A protein surface that mixes oily and polar groups makes competing demands on a binder. The binder must cover aromatic rings and aliphatic side chains, yet leave no charge or backbone amide cut off from water without a partner. The site considered here, on a DUF6778 family protein from Paracoccaceae, has this mixed character, and much of it lies in loops. The binder is a helical miniprotein of 77 residues.

Target sequence: MKGIKSLAFGAMLVLISACSDAPFGFVHLPAAENQIRVDKGAETQPAYDIRGAEVSVPRALSVSEENQIYPWADIVWRGDPPGDRYDQVAAIFQEAATELSDRMTAGAPVVMEIEVRGFHALTEKARYGYGGNYSISFDIALRDAASGAEVRPVERVNIVEPAAWGQQAADNEARGLTQKVMVTRLIVQAIERHLSRPLRPGA

Starting binder sequence: SKEVEDLTDEELAELAERLEAIVEKFDEDNFEKFFHQVYQVFKSFGLSKDAAKKILKELFEAYGFDEKLLEMFFGDD

Predicted starting complex, target first:
Amino acid sequence: MKGIKSLAFGAMLVLISACSDAPFGFVHLPAAENQIRVDKGAETQPAYDIRGAEVSVPRALSVSEENQIYPWADIVWRGDPPGDRYDQVAAIFQEAATELSDRMTAGAPVVMEIEVRGFHALTEKARYGYGGNYSISFDIALRDAASGAEVRPVERVNIVEPAAWGQQAADNEARGLTQKVMVTRLIVQAIERHLSRPLRPGA
Amino acid sequence: SKEVEDLTDEELAELAERLEAIVEKFDEDNFEKFFHQVYQVFKSFGLSKDAAKKILKELFEAYGFDEKLLEMFFGDD
Repeated sequence: MKGIKSLAFGAMLVLISACSDAPFGFVHLPAAENQIRVDKGAETQPAYDIRGAEVSVPRALSVSEENQIYPWADIVWRGDPPGDRYDQVAAIFQEAATELSDRMTAGAPVVMEIEVRGFHALTEKARYGYGGNYSISFDIALRDAASGAEVRPVERVNIVEPAAWGQQAADNEARGLTQKVMVTRLIVQAIERHLSRPLRPGA
Repeated sequence: SKEVEDLTDEELAELAERLEAIVEKFDEDNFEKFFHQVYQVFKSFGLSKDAAKKILKELFEAYGFDEKLLEMFFGDD
């Protein structure tokens, strides 16, 4: 099913582009800016006292309110009543930051600087019909809480995790495990994991 | 945002390769993963929604995908 049609597509795309004679070649997917490495023998981990967060959700990010399986937008969040989705996403990150500040209390006193790049949760159509993933992307840096000096440079964190759907989603709702609870947990876990990685020299 | 004619020949070749790789790994049981990957590729090239829809239409025709997949991704206006 794959090889012959893929060659035809590549040739057709080139022909549609006027004055193109580019050969069909390899494609590299855009790499995540910050790839997570798992070290079996990690000996030393940085320690931080999280004092708070500055969360930015740029208004240049597109928002979709549509109940489609995968709306074409940077932000899809229907887990709150209708309202300003930028503020609602920011509130989720602030809640995660509050939880992190309660859990990470020893080490260098820092403030997290967070810029959201994308935030996709499931629509009702996806949640109860088709399934999907939570897809959350953000940049994070650490600043010294007193001076504002860089403690950890800007790094990209990407979350792509299967979401409960169908009967499992209904059962979870009955237990109070809403999409908001689940995405907040994922953000907390992703930030904890990210900040546990050793800081590279010279970064 | 960009239209198809705003891409260089090198960018078009890269785009075609990325989309083809995603299609080759297509899993009917995980449409959302496919749509996520496609969205990210088109976003990385800065292409307009209209340009992306045109390219996906050609892709779906080449691979024999049901046109309803386009409706699931772009909505039915």

Nothing here is measured in a lab: the structures are predicted, and a computed interface score decides each outcome. Each step makes one or two substitutions in the parent, meaning the best design so far. The binder's second helix begins against target Tyr70, Trp72, Asp74 and Asn133, with the third and fourth helices also reaching Trp72.

## Step 1: Asp9Arg

Asp9Arg, in the binder's first helix, leaves the score essentially unchanged. Neither side chain keeps a steady contact with the target, which probably explains why reversing the charge matters so little. The pose shifts and binder Ala16 meets target Phe9, but the starting design remains the parent.

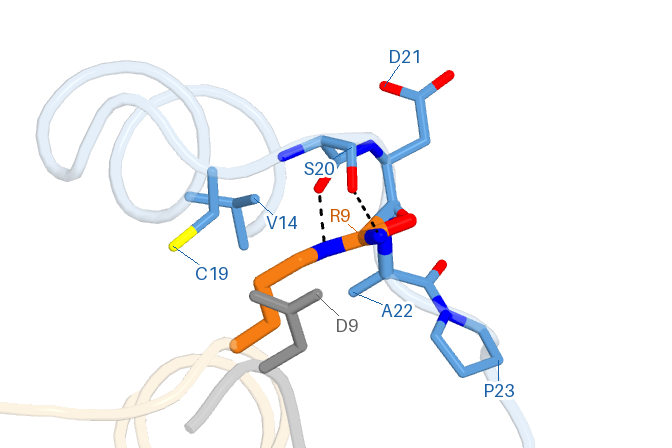
Asp9Arg is shown near target Cys19, Ser20 and Asp21, with the old side chain gray, the new one orange and target residues blue. These views use one predicted model apiece and draw its polar contacts as dashes; the description keeps to bonds found in a majority of the models.

## Step 2: Glu32Thr

Glu32Thr, in the second helix, is expected to enhance affinity. The glutamate lies against target Tyr70, Gly132 and Asn133, hydrogen bonding to both the side chain and backbone of Asn133. Threonine keeps only the Gly132 contact and the backbone bond. As the pose adjusts, however, binder Asn30 bonds to target Asn133, and binder His36 and Tyr39 pack against target Ser135 and Asp74, respectively. A short, neutral side chain may let the helix settle more comfortably. This variant becomes the parent.

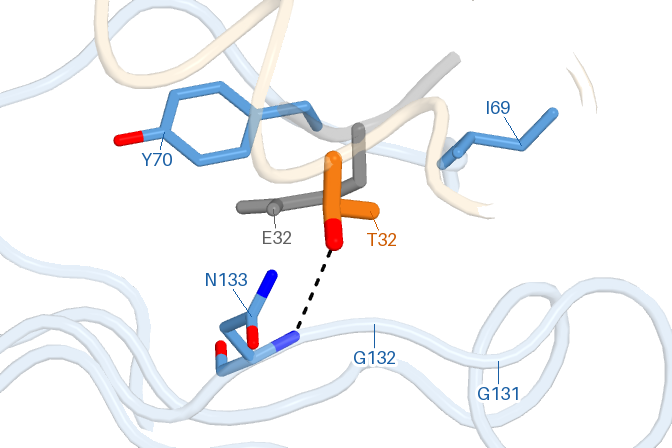
Glu32Thr is shown with target Tyr70, Gly132 and Asn133.

## Step 3: Glu24Asn

With Glu24Asn in the first helix, predicted binding stays about level. The glutamate has no lasting target contact, and in the shifted pose asparagine only grazes target Ile16 and Cys19. The position appears peripheral, and the substitution is not kept.

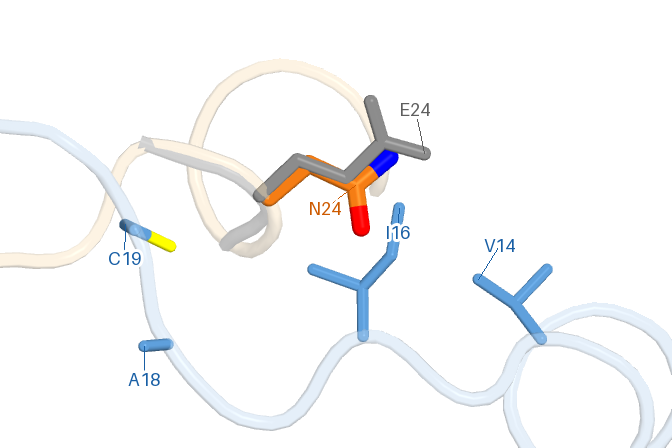
Glu24Asn is shown near target Ile16 and Cys19, with the old binder laid onto the new pose.

## Step 4: Phe35Trp/Phe42Pro

The second-helix pair Phe35Trp/Phe42Pro is far inferior by the score. In the parent, Phe35 rests on target Tyr70 and Phe42 on target Trp72. The variant cannot be placed reliably, so its contacts are unknown. Tryptophan may crowd the interface, while proline lacks the amide hydrogen that a helix normally uses, but the two effects cannot be separated. Both substitutions are dropped.

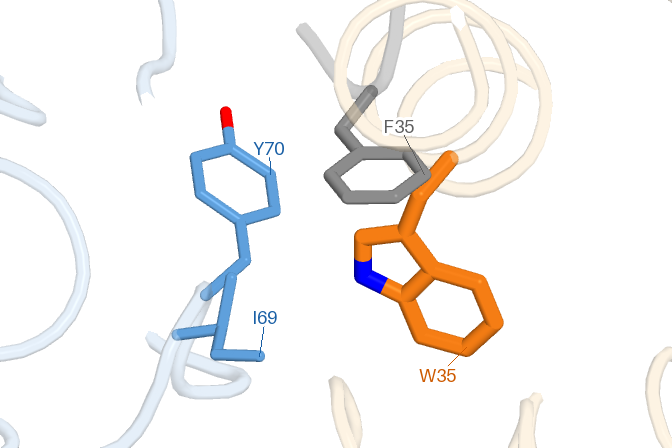
The Phe35Trp substitution is shown with target Ile69 and Tyr70.

## Step 5: Lys43Met

Lys43Met, also in the second helix, is predicted to weaken binding sharply. The lysine packs against target Asp74, forms a salt bridge with it, and hydrogen bonds to the backbone of target Arg117. Methionine has a similar length but neither a charge nor a side-chain hydrogen-bond donor. No dependable pose emerges, suggesting that the charged tip helps locate the binder. Lysine stays.

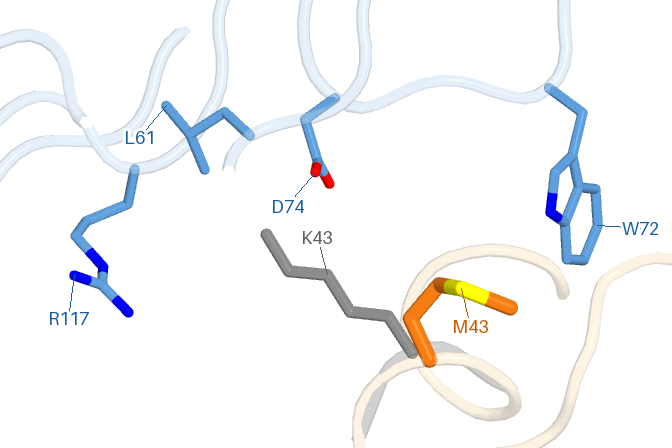
Lys43Met is shown with target Asp74 and Arg117, with the variant laid onto the parent's pose.

## Step 6: Phe35Leu

Phe35Leu proves far superior by the score. Leucine packs against target Tyr70 just as phenylalanine does, so the visible gains lie elsewhere. Binder Val38 and Leu56 now reach target Trp72, and binder Tyr39 bonds to the backbone of target Ala73, although binder Asn30 loses its bond to target Asn133. A smaller hydrophobic side chain plausibly lets the helices close around Trp72. The variant is the new parent.

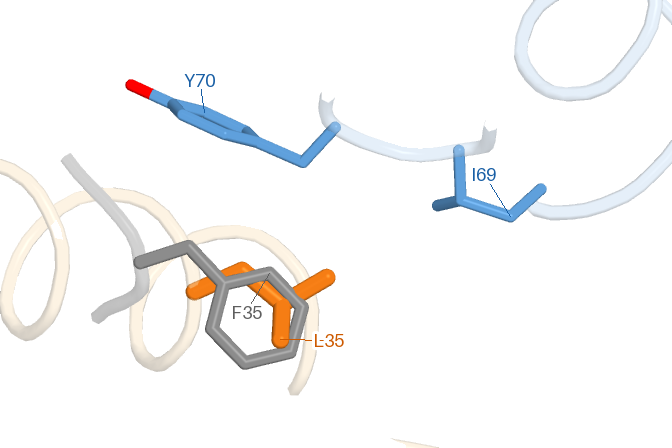
Phe35Leu is shown with target Ile69 and Tyr70.

## Step 7: Phe73Met

In the fourth helix, Phe73Met is expected to reduce affinity. Binder Phe73 contacts both target Tyr70 and Trp72, and forms a backbone hydrogen bond with Trp72. Methionine retains only the packing on Trp72. Binder Asn30 regains its bond, but Val38 leaves target Trp72, and Tyr39 loses its contacts with target Tyr70 and Ala73. A flexible chain seems to span the target rings less well than a flat ring does, and the parent stands.

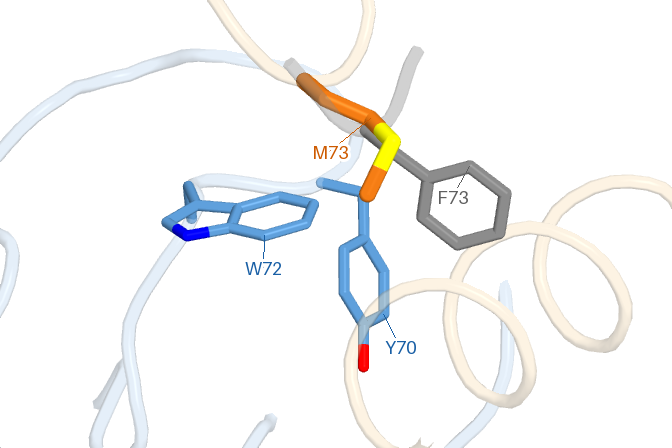
Phe73Met is shown with target Tyr70 and Trp72.

## Step 8: Phe73Gln

A large drop in predicted affinity follows Phe73Gln. Glutamine hydrogen bonds to the backbone of target Tyr70 but packs against neither ring. Binder Tyr39 loses its bonds to the backbone of target Ala73 and Asp74, and binder Met72 trades a backbone bond with target Ile69 for one to target Lys125. Polar contacts apparently cannot replace the hydrophobic cover that methionine partly preserves. Phe73 is retained.

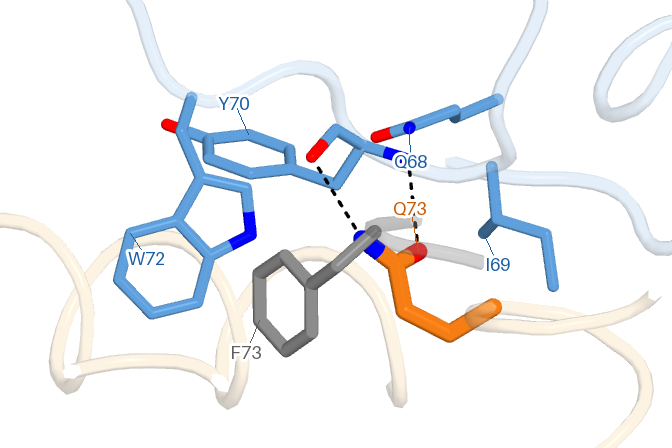
Phe73Gln is shown with target Tyr70 and Trp72, with the old binder laid onto the new pose.

## Step 9: Phe42Thr/Tyr63Gln

Phe42Thr/Tyr63Gln is predicted to weaken binding greatly. Threonine scarcely reaches target Trp72, against which Phe42 packs. In the third helix, Tyr63 has no steady target contact, and glutamine merely brushes target Ser17. Binder Tyr39 and Met72 also lose contacts along the target loop from Ile69 to Ala73. Uncovering Trp72 is a likely cause, though the second substitution may contribute. Neither is carried forward.

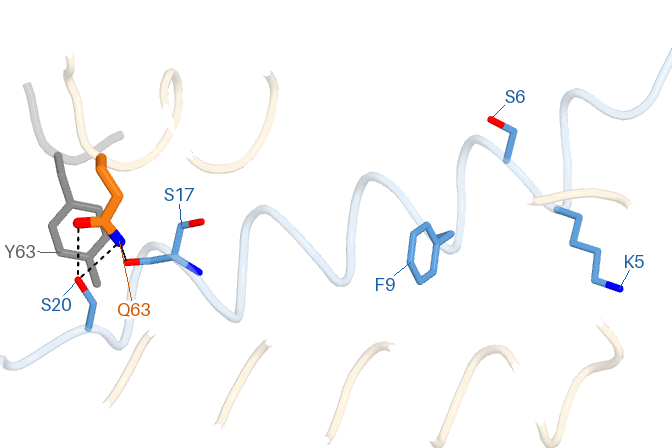
The Tyr63Gln substitution is shown near target Phe9, Ser17 and Ser20.

## Step 10: Lys43His

By the score, Lys43His is much inferior to the parent. Histidine still hydrogen bonds to target Asp74, but the salt bridge and the bond to the target Arg117 backbone disappear. Histidine is shorter than lysine and mostly uncharged at neutral pH, so a hydrogen bond alone appears insufficient here. The parent is unchanged.

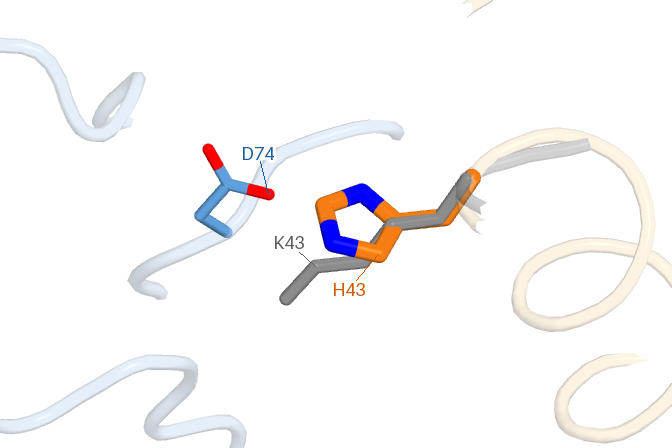
Lys43His is shown with target Asp74, with the old binder laid onto the new pose.

## Step 11: Glu71Ser

Glu71Ser, in the fourth helix, makes no appreciable difference to the score. Both side chains make only glancing contact with target Gln68. Although the pose moves, this edge position seems indifferent to the loss of length and charge. The parent keeps its glutamate.

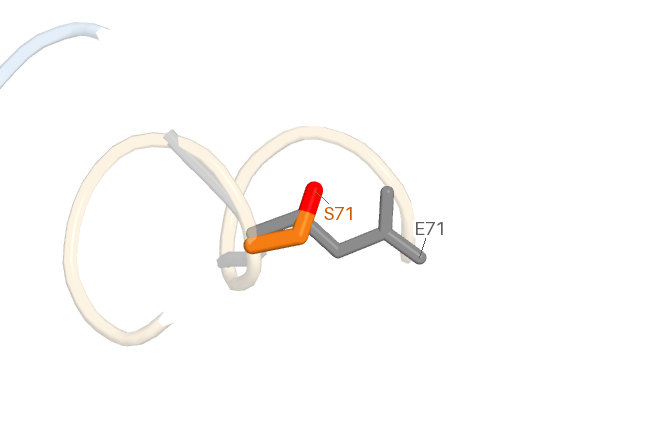
Glu71Ser is shown with the old binder laid onto the new pose and no target residue close enough to draw.

## Step 12: Glu10Trp/Lys49Asp

Together, Glu10Trp/Lys49Asp are expected to reduce affinity substantially. Position 10, in the first helix, has no steady target contact with either residue. Lys49, in the third helix, lies against target Trp72, whereas aspartate bonds to target Ser62 instead. Binder Lys53 moves onto Trp72, but Val38 and Phe42 leave it. Lysine's long hydrocarbon stem probably suits the ring better than a short carboxylate does, though the pairing leaves this unproven. The variant is set aside.

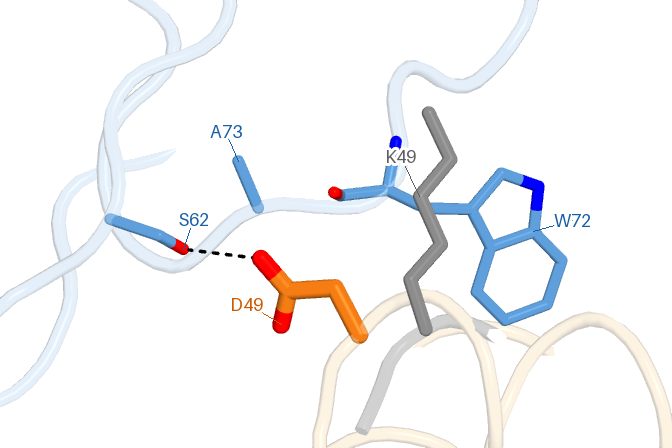
The Lys49Asp substitution is shown with target Ser62, Trp72 and Ala73, with the old binder laid onto the new pose.

## Step 13: Leu12Ala/Phe73Met

Leu12Ala/Phe73Met is inferior by the score. Neither leucine nor alanine at position 12, in the first helix, holds a target contact. Met73 keeps its packing and backbone bond with target Trp72 but again misses target Tyr70, and binder Val38 again leaves Trp72. Since Phe73Met alone gives a similar result, it probably accounts for this one. The parent is retained.

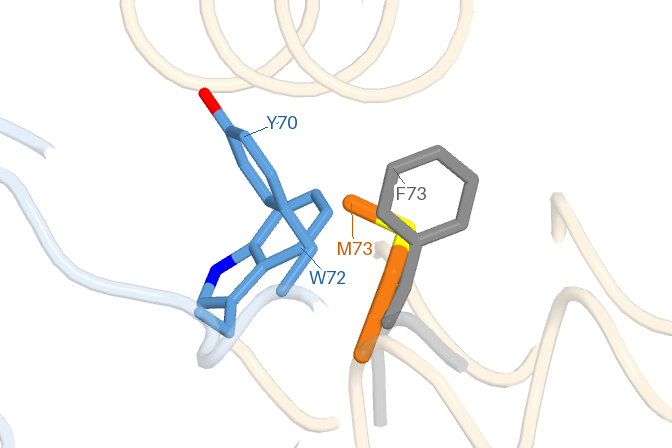
The Phe73Met substitution is shown with target Tyr70 and Trp72.

## Step 14: Phe31Lys/Lys33Leu

Phe31Lys/Lys33Leu, early in the second helix, is predicted to strengthen binding. Phe31 has no steady target contact, and lysine there just grazes target Tyr130. Lys33 lightly touches target Asn133, while leucine brushes both Asn133 and target Val160. Meanwhile, binder Val38 loses its packing on target Trp72, and binder Phe73 loses its backbone bond to that residue. These contacts do not explain the gain, and neither substitution can be credited alone. Both pass into the new parent.

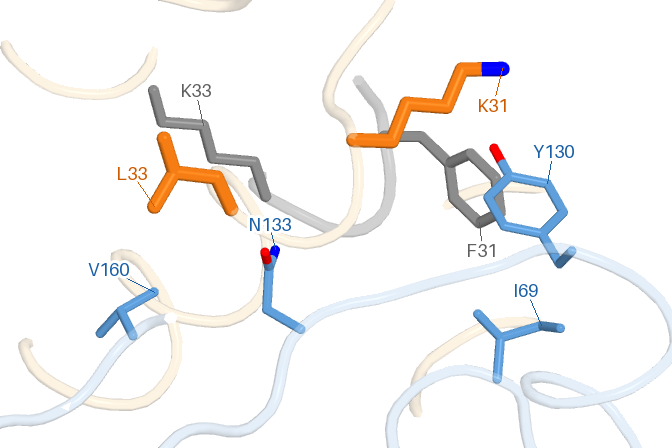
Phe31Lys/Lys33Leu is shown with target Tyr130, Asn133 and Val160.

## Step 15: Lys43Ile

Expected affinity falls steeply with Lys43Ile. The parent's lysine still packs against target Asp74 and forms its salt bridge, whereas the variant has no trustworthy pose. Isoleucine offers the carboxylate no partner. As with methionine and histidine, the missing positive charge is the simplest explanation, and Lys43 remains.

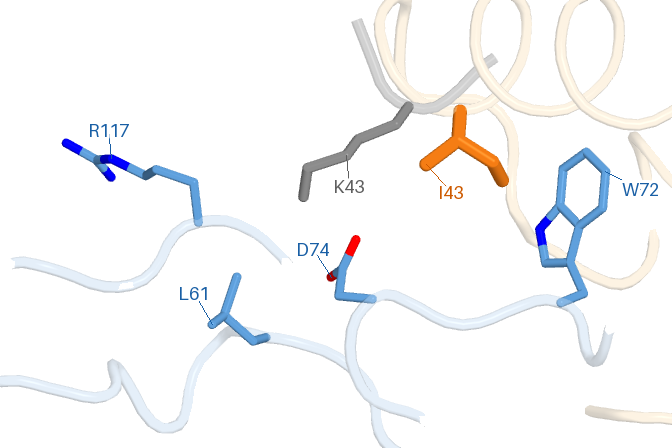
Lys43Ile is shown with target Asp74 and Arg117, with the variant laid onto the parent's pose.

## Step 16: Phe42Met

Phe42Met is predicted to weaken binding. Both residues pack against target Trp72, so the contact survives, though the pose shifts. A broad, rigid ring may fit the tryptophan better than a flexible thioether, consistent with the poor showing of the pairs containing proline or threonine here. The substitution is not adopted.

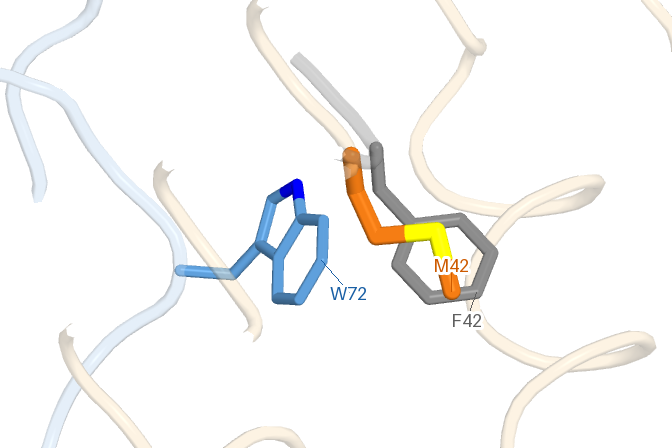
Phe42Met is shown with target Trp72.

## Step 17: Tyr39Phe

Tyr39Phe, in the second helix, scores about the same as the parent. Losing the hydroxyl removes hydrogen bonds to the target Asp74 side chain and the backbone of Ala73 and Asp74. The ring still packs against target Trp72, Ala73 and Asp74 and adds Tyr70, while binder Tyr63 meets target Phe9. The new packing may offset the lost bonds, or those bonds may barely repay the cost of shedding water. Tyrosine stays.

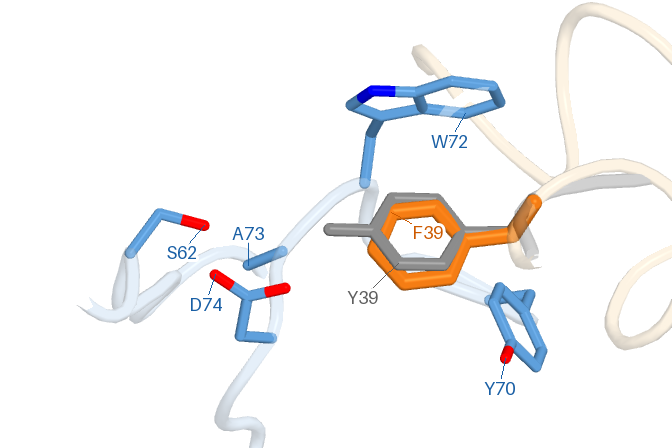
Tyr39Phe is shown with target Tyr70, Trp72, Ala73 and Asp74.

## What this target wants from a binder

The best design is the parent from step 14, carrying Phe31Lys/Glu32Thr/Lys33Leu/Phe35Leu. It is far superior to the start by the score, and its interface is predicted with confidence.

Final binder sequence: SKEVEDLTDEELAELAERLEAIVEKFDEDNKTLFLHQVYQVFKSFGLSKDAAKKILKELFEAYGFDEKLLEMFFGDD

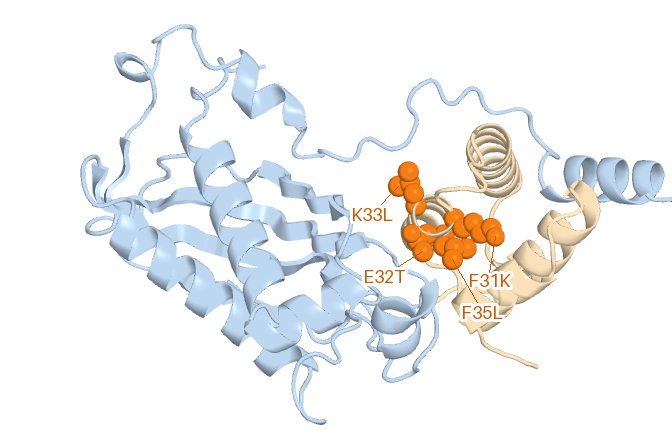
The final complex is shown with the target pale blue, the binder pale orange and the side chains that differ from the start as orange spheres.

The predictions favor hydrophobic cover for target Tyr70 and Trp72, with a positive charge facing nearby Asp74. On the binder, that means phenylalanine at 42 and 73, lysine at 43, and an aromatic ring at 39, whose hydroxyl appears optional. Binder Lys49, Ala52, Leu56 and Phe74 complete the enclosure of Trp72. Binder His36 bonds to target Tyr70 and Ser135, and binder Met72 pairs with the backbone of target Ile69 and Tyr70. None of these supporting positions is tested alone.

Smaller side chains are favored at binder positions 35 and 32: leucine against target Tyr70, and threonine beside target Gly132 and Asn133. Lys31 and Leu33 are supported only as a pair, and the substitutions at peripheral positions 9, 24 and 71 change little.

The predictions argue against removing the charge at 43, putting a polar residue at 73, or replacing the ring at 42 or 73 with methionine. Proline or threonine at 42, tryptophan at 35 and aspartate at 49 also warrant caution, although each appears only alongside another substitution.